# Fitting a nanobody to a helical Paenibacillus protein

The surface this nanobody covers is mostly helical: a hydrophobic patch rich in leucine and phenylalanine, bordered by polar and charged side chains. It belongs to a helix-turn-helix conjugative transposon-like domain-containing protein from Paenibacillus.

Target sequence: MEKDLYTLVSLAQQGDRGALESILEMFSPLLNKQKRMVGLNDQDDLLQTLRELLIEKTLHFDIEHSPDFSHFKKLKGELNDD

Starting nanobody: DVQLVESGGGLVQPGGSLRLSCAASGFELDDDWMGWFRQAPGKEREFIGGINSDQGATYYAVSVKGRFTISRDNSKNTLYLQMNSLRPEDTAVYYCAATEVLFGGGLTLSFYWGQGTLVTVSS

In silico complex, binder last:
């Protein structure tokens, strides 16, 4: 069974390093797009900075009190896929 | 709408100081990452550094470390760049940027830019 974003965020908040890395991989295309805004010498530093931001946002996301949590839960139930 | 407006640029002598400001509107500064970039004529854009939402994690490029300080004032929704010991090589248009990360409705990472402010370091 594939893990959805809700499950991955929940596991990451419980300390699951693999779940956190999976979330970072999901953002990877977006991160790679953004790093092209700077020269090659700065791309790695910008990418690392944005990865650290994603880690912080993931760990502090309030699943229980977010409007996105209710919508996210409904979307998962409607998809009911593997 | 998200708006970022830089100010404080100008002409300064080598060894001098300037403080740049970036006034933000349309989002909560204390929840997002903000940073400074610069672009000299004929060069690629350079990442100077940034600060995250809780003021703890800052990054500085090697070329400016020890000379530049990034800070913010959430009550004024403003990001600052204090530039000391300025060199002619610091001459560039300086840009403020902010990023927004959203999990709802899918994964979103958005990047917003100001229009820039010119800093010229010259005798």

Numbering is sequential along each chain and follows no antibody scheme. Target residues are marked "target"; all others belong to the binder, whose binding loops are CDR1, CDR2 and CDR3. Nothing here is measured: every structure and every effect on binding is a model's prediction. Each design is built on and compared with the template, the best design so far.

## Design 1

Problem: True or false: the W33V, L107K variant binds less tightly than the starting nanobody.

Solution: True, predicted binding is far weaker. In the template, W33 in CDR1 rests on target T49 and L53, and L107 in CDR3 on target L5, M26 and F27. The variant has no reliable pose; shrinking one side chain and charging the other could each spoil hydrophobic packing.

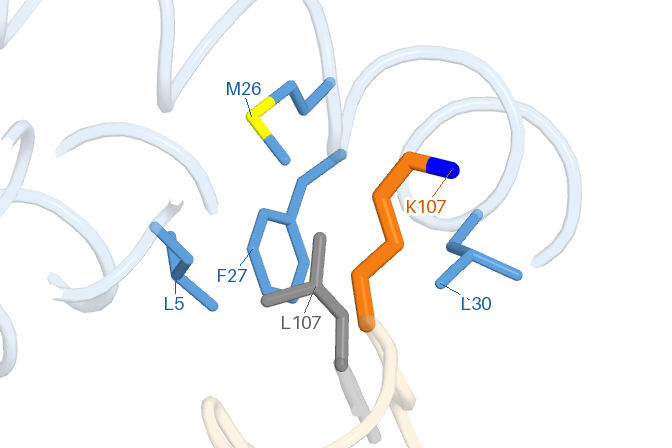
L107K, with the old side chain gray, the new one orange and target L5, M26, F27 and L30 blue. Here and below, any dashes link polar atoms that lie close in one sampled model; some don't hold up in repeat predictions, and the text doesn't count them.

## Design 2

Problem: Do L107P and F111T compromise binding?

Solution: No, the prediction roughly matches the template, which stays. Proline keeps leucine's contacts with target L5, M26 and F27. Also in CDR3, T111 gives up packing on target Q34 and L50 but keeps target M37 and hydrogen-bonds to target Q34, which may compensate.

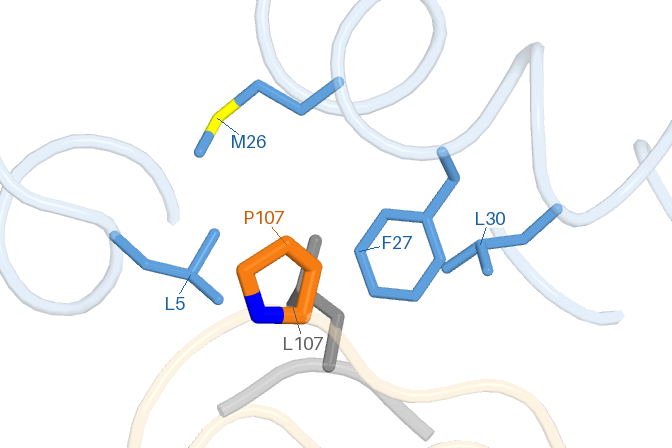
L107P beside target L5, M26, F27 and L30.

## Design 3

Problem: Would S53D, Y59W, L107T and L109N make the binder better?

Solution: Probably not; it looks far worse in the model, with no dependable pose. In CDR2, S53 has no steady partner, but Y59 hydrogen-bonds to target D45. Losing that hydroxyl could hurt, as could polar replacements for L107 and for L109, which lies against target L30 and Q34.

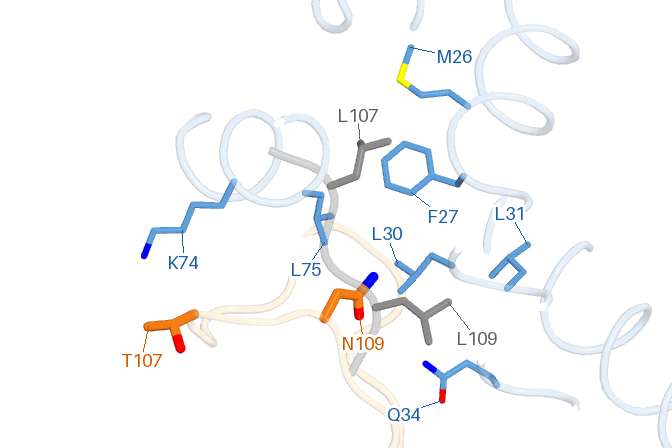
L109N and L107T near target M26, F27, L30, L31 and Q34.

## Design 4

Problem: Do Q55R, V101I, L107P and T108S hurt binding?

Solution: No, they are predicted to help, and this becomes the template. Where Q55 has no steady contact, R55 forms a salt bridge with target E56. In CDR3, the larger I101 keeps target F27, L53 and L54 and reaches target K57. Positions 107 and 108 keep their contacts, while D31 loses a backbone hydrogen bond to target K57. The gains plausibly outweigh that loss, though no change is isolated.

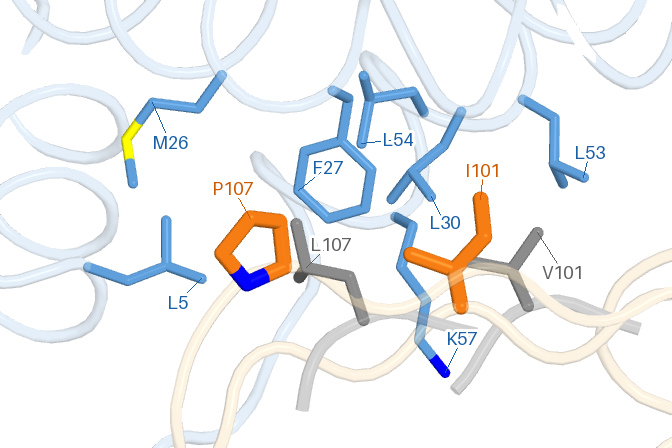
V101I and L107P against target L5, M26, F27, L53, L54 and K57.

## Design 5

Problem: In the model, do G106Y and F111A tighten or loosen the complex?

Solution: They loosen the modelled complex greatly, leaving its pose uncertain. Alanine probably cannot replace the packing of F111 on target Q34 and L50, nor offer threonine's hydrogen bond. Tyrosine may also crowd the loop where G106 grazes target L5.

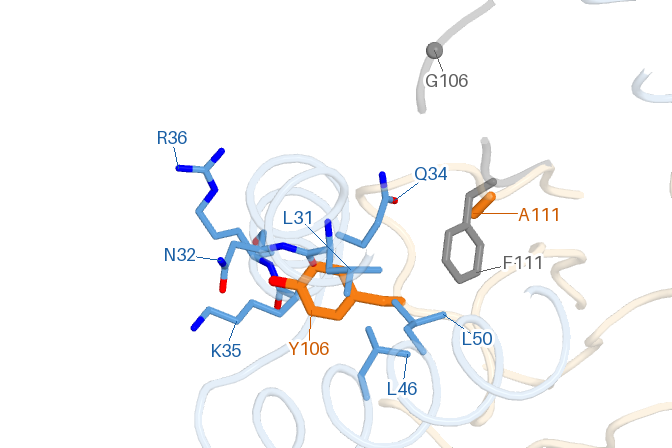
G106Y and F111A laid onto the earlier pose, near target L31, Q34, L46 and L50.

## Design 6

Problem: Would the W33F, F103L variant bind less well than the template?

Solution: Yes, far less well, the model predicts. F103 in CDR3 nestles among target L5, V9, F27, L54, K57, T58 and F61, with a backbone hydrogen bond to target D68. Leucine retains only target F27 and F61. An underfilled pocket is a likely cause, although F33 may contribute despite keeping tryptophan's partners.

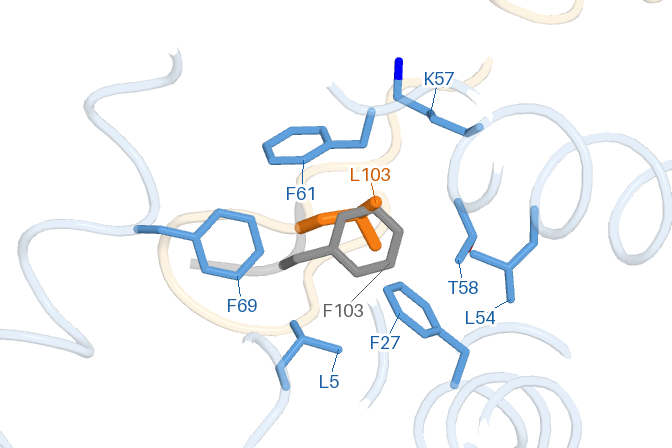
F103L among target L5, F27, L54, K57, T58 and F61.

## Design 7

Problem: True or false: the D31L, A57T variant binds less tightly than the template.

Solution: False; it is predicted to bind more tightly and becomes the template. Neither position, in CDR1 and CDR2 respectively, steadily touches the target before or after. Elsewhere, D32 gains packing on target L53, and framework E46 no longer sits near the like-charged target D42. Any benefit seems indirect.

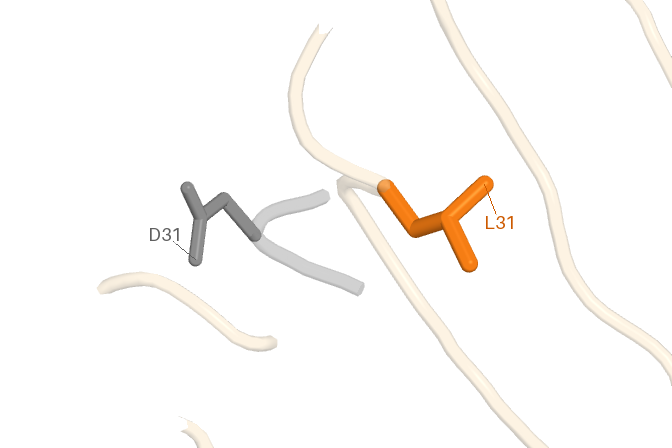
D31L, with the old binder laid onto the new pose and no target residue near enough to draw.

## Design 8

Problem: Do R55K and F103G compromise binding?

Solution: Yes, predicted binding suffers. K55 touches target E56 without arginine's salt bridge, and glycine vacates the pocket F103 fills. L102 picks up target F27, but I101 loses that contact and its backbone hydrogen bond to target K57. Either change could be responsible.

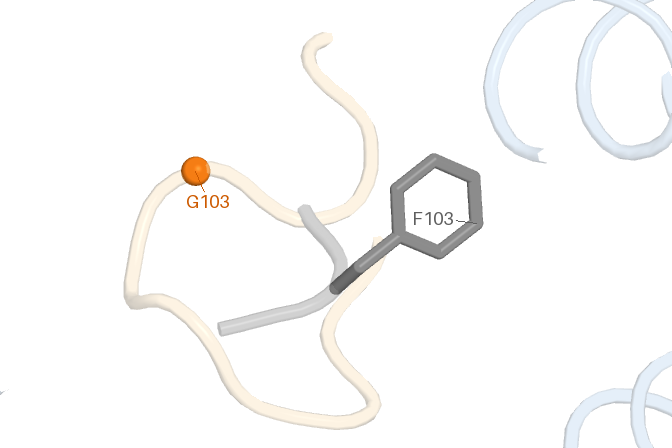
F103G, with the old binder laid onto the new pose and no target residue within drawing range.

## Design 9

Problem: Would N52T, R55G, L102N and F111R make the binder better?

Solution: Probably not; the prediction is far worse. Target E56 loses both its hydrogen bond from N52 and its salt bridge from R55, and now has acidic D54 nearby. R111 hydrogen-bonds to target Q34 but abandons target L50, while position 102 stays peripheral. Both the charge mismatch and the lost packing are plausible costs.

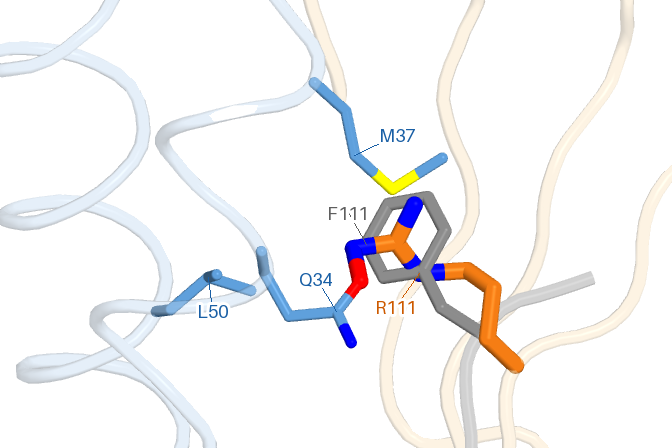
F111R beside target Q34, M37 and L50.

## Design 10

Problem: Do W33F and P107L hurt binding?

Solution: Yes, they are predicted to hurt. Both positions keep their partners, so local contacts do not explain it. Farther away, Y59 trades its hydrogen bond and packing with target D45 for packing on target T49, and E46 again approaches target D42. These shifts may outweigh a new hydrogen bond from R55 to target H60.

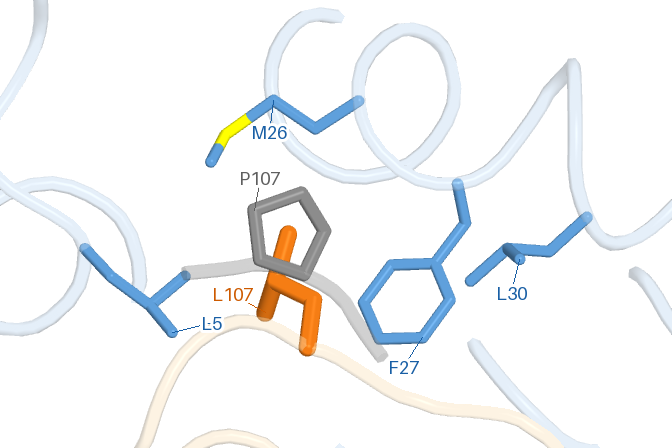
P107L beside target L5, M26, F27 and L30.

## Design 11

Problem: In the model, do W33F and F111S tighten or loosen the complex?

Solution: They loosen the modelled complex. Small, polar S111 hydrogen-bonds to target Q34 but forfeits the ring's packing on target Q34, M37 and L50. F33 keeps its partners, yet Y59 again leaves target D45, hinting that the shared W33F disturbs its surroundings.

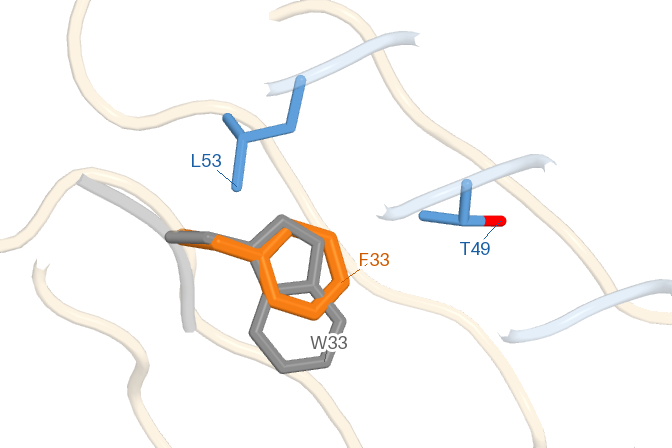
W33F against target T49 and L53.

## Design 12

Problem: Would the R55N, T99K, G104F, G106F variant bind less well than the template?

Solution: Yes, it is expected to bind far less well, and no trustworthy pose emerges. Asparagine cannot keep the salt bridge to target E56, and lysine puts charge where T99 brushes hydrophobic target L50 and L53. Bulky rings may also distort CDR3, where the G104 backbone hydrogen-bonds to target D68.

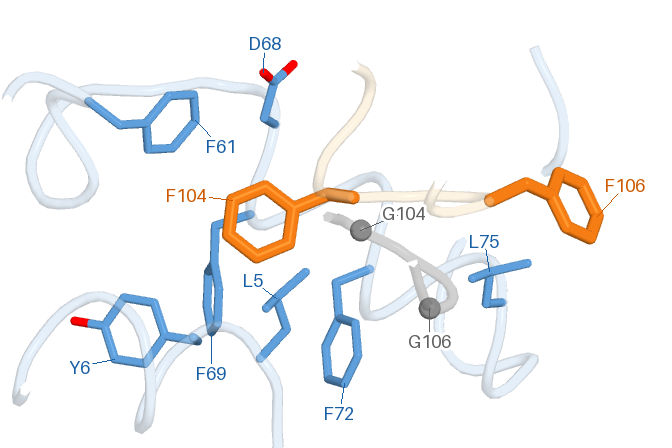
G104F and G106F near target L5, Y6, F61, D68 and F69.

## Design 13

Problem: True or false: the N52T, L102N variant binds less tightly than the template.

Solution: False; predicted binding is tighter, and this becomes the template. T52 keeps the hydrogen bond to target E56 and adds packing on target L53 and E56, as suits a side chain with both hydroxyl and methyl groups. R55 gains a backbone hydrogen bond to target E56, while N102 only skims the surface. The gain comes despite E46 and D54 nearing target acids. Design 9 contains both changes, which implicates R55G, F111R or both in its decline.

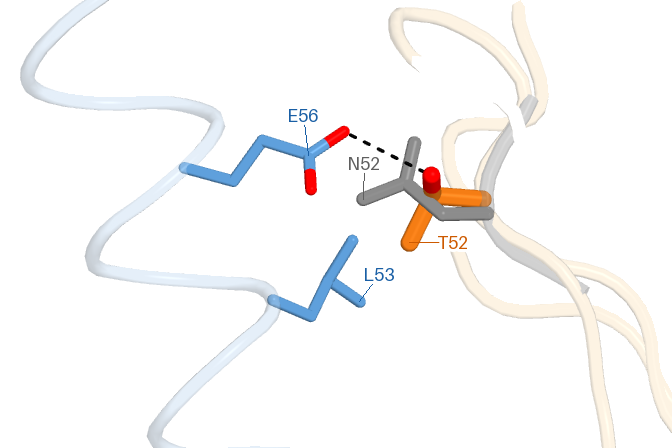
N52T beside target L53 and E56.

## Design 14

Problem: Do R55S and L109H compromise binding?

Solution: Yes, severely, according to the model. S55 hydrogen-bonds to target E56 but loses target H60, and both T52 and T57 let go of target E56. H109 adds contacts with target L31 and L50, though a polar ring may suit those leucines poorly. More contacts need not mean a better fit.

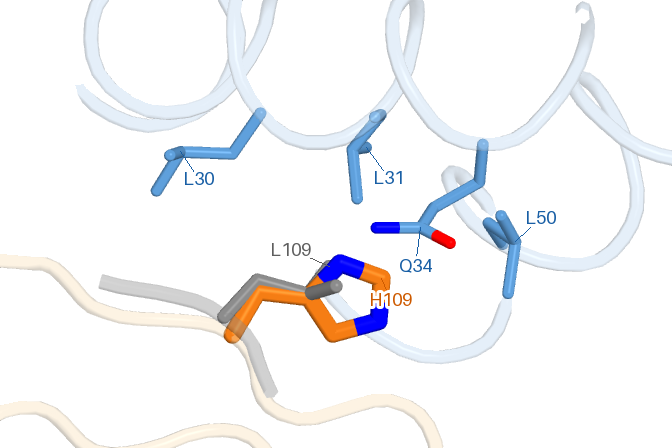
L109H among target L30, L31, Q34 and L50.

## Design 15

Problem: Would R55L, T57R, Y59Q and L109N make the binder better?

Solution: Probably not; it looks far worse, and the model cannot place it reliably. The replaced CDR2 side chains hydrogen-bond to target H60, E56 and D45 respectively, so that network may unravel. Asparagine is also an unlikely substitute for leucine against target L30.

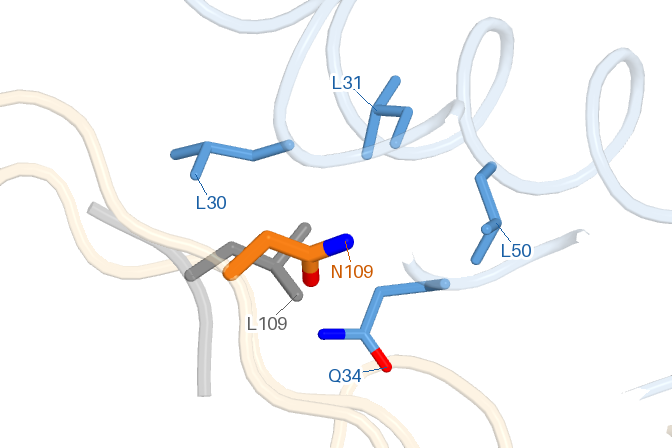
L109N near target L30, L31, Q34 and L50.

## Design 16

Problem: Do D32E, D54G, I101F and G106N hurt binding?

Solution: Yes, predicted binding falls sharply. Yet E32 keeps the salt bridge to target K57, G54 removes a like charge near target E56, and F101 adds target L31. Position 106 loses only a glancing touch on target L5. The best clue is that T52 loses its hold on target L53 and E56, perhaps because the loops shift.

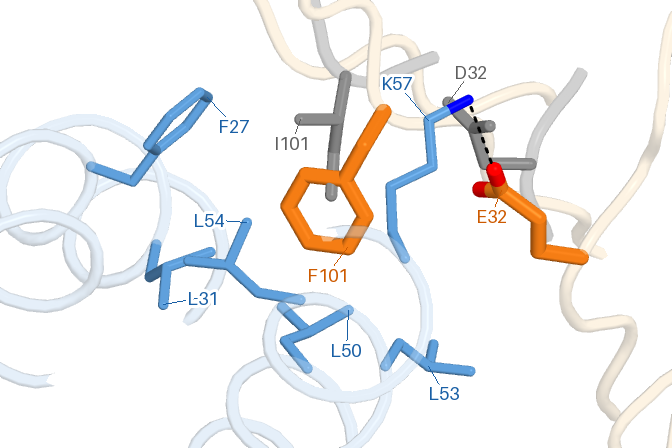
I101F and D32E near target F27, L31, L53, L54 and K57.

## Design 17

Problem: In the model, do T99L, F103V, L109Y and F111H tighten or loosen the complex?

Solution: They loosen the modelled complex greatly, and no pose is convincing. All alter CDR3 packing, including that of T99 on target L53. Valine probably underfills the F103 pocket, while tyrosine and histidine bring polar groups toward target L30 and L50.

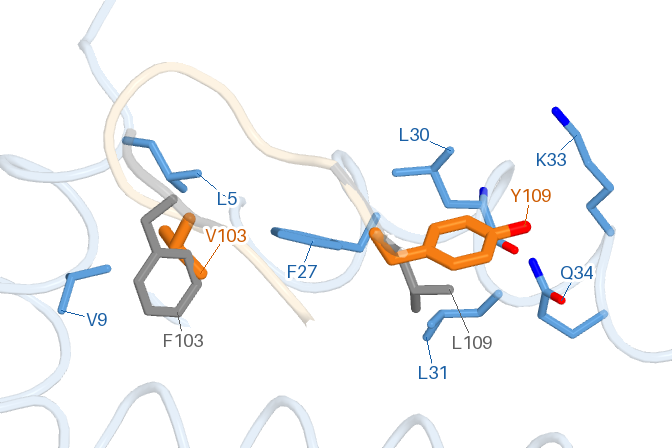
F103V and L109Y laid onto the earlier pose, near target L5, V9, F27, L30 and Q34.

## Design 18

Problem: Would the R55N, G104Q variant bind less well than the template?

Solution: Yes, it is predicted to bind less well. The shorter N55 holds neither target E56 nor target H60, and T52 loses its contacts too. Q104, like glycine, only brushes the surface around target Y6 and D68, making the disrupted CDR2 network the likelier cause.

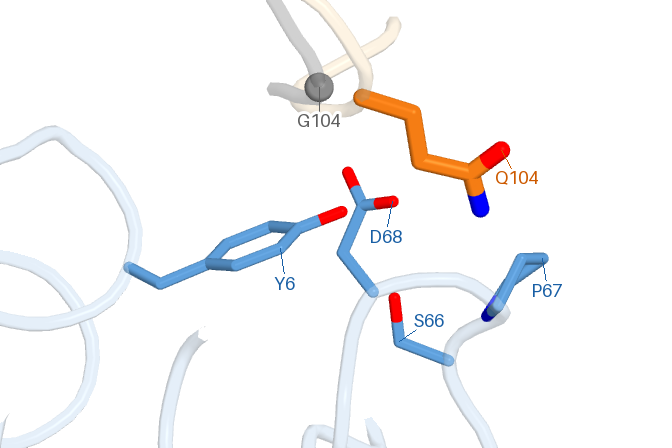
G104Q near target Y6, S66, P67 and D68.

## Design 19

Problem: True or false: the T52R, F111W variant binds less tightly than the template.

Solution: True, computed binding is far weaker. R52 finds a salt bridge with target E52 but leaves target E56; W111 hydrogen-bonds to target Q34 but leaves target L50. W33 loses target T49, and framework F37 slips from target V38 and L46, suggesting that the larger side chains displace the binder.

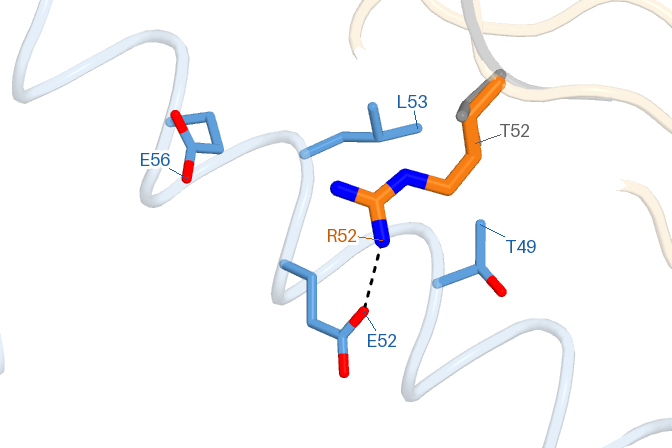
T52R, with the old binder laid onto the new pose, near target T49, E52, L53 and E56.

## What this target wants

Design 13 is the best overall, carrying D31L, N52T, Q55R, A57T, V101I, L102N, L107P and T108S. It is predicted to bind far better than the start, with moderate confidence in its interface.

Final sequence: DVQLVESGGGLVQPGGSLRLSCAASGFELDLDWMGWFRQAPGKEREFIGGITSDRGTTYYAVSVKGRFTISRDNSKNTLYLQMNSLRPEDTAVYYCAATEINFGGGPSLSFYWGQGTLVTVSS

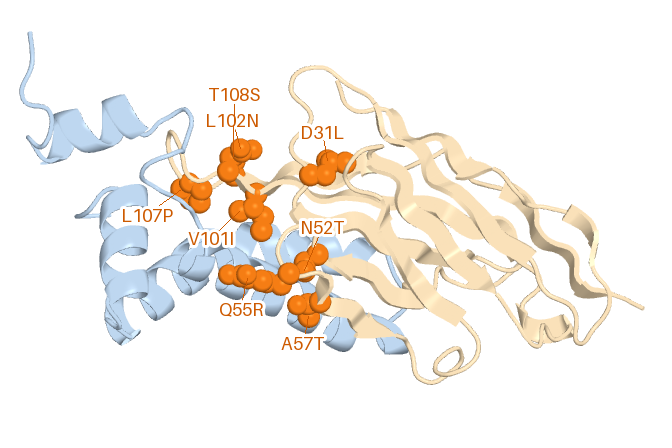
The final complex, with the target pale blue, the binder pale orange and side chains that differ from the start as orange spheres.

The predictions favor a hydrophobic CDR3: F103 filling the pocket around target F27, L54 and F61, I101 beside it, P107 on target L5 and M26, L109 on target L30, and F111 reaching target M37 and L50. Threonine at 111 is tolerated alongside L107P.

At the polar border, they favor T52, R55 and T57 around target E56, Y59 on target D45, and acidic D32 opposite target K57. W33 and the framework aromatics F37, F47 and W113 complete the packing.

They disfavor designs that shrink W33 or F103, replace R55, put polar side chains at 107 or 109, or enlarge G104 or G106. Because changes always come in groups, each of these preferences remains an inference.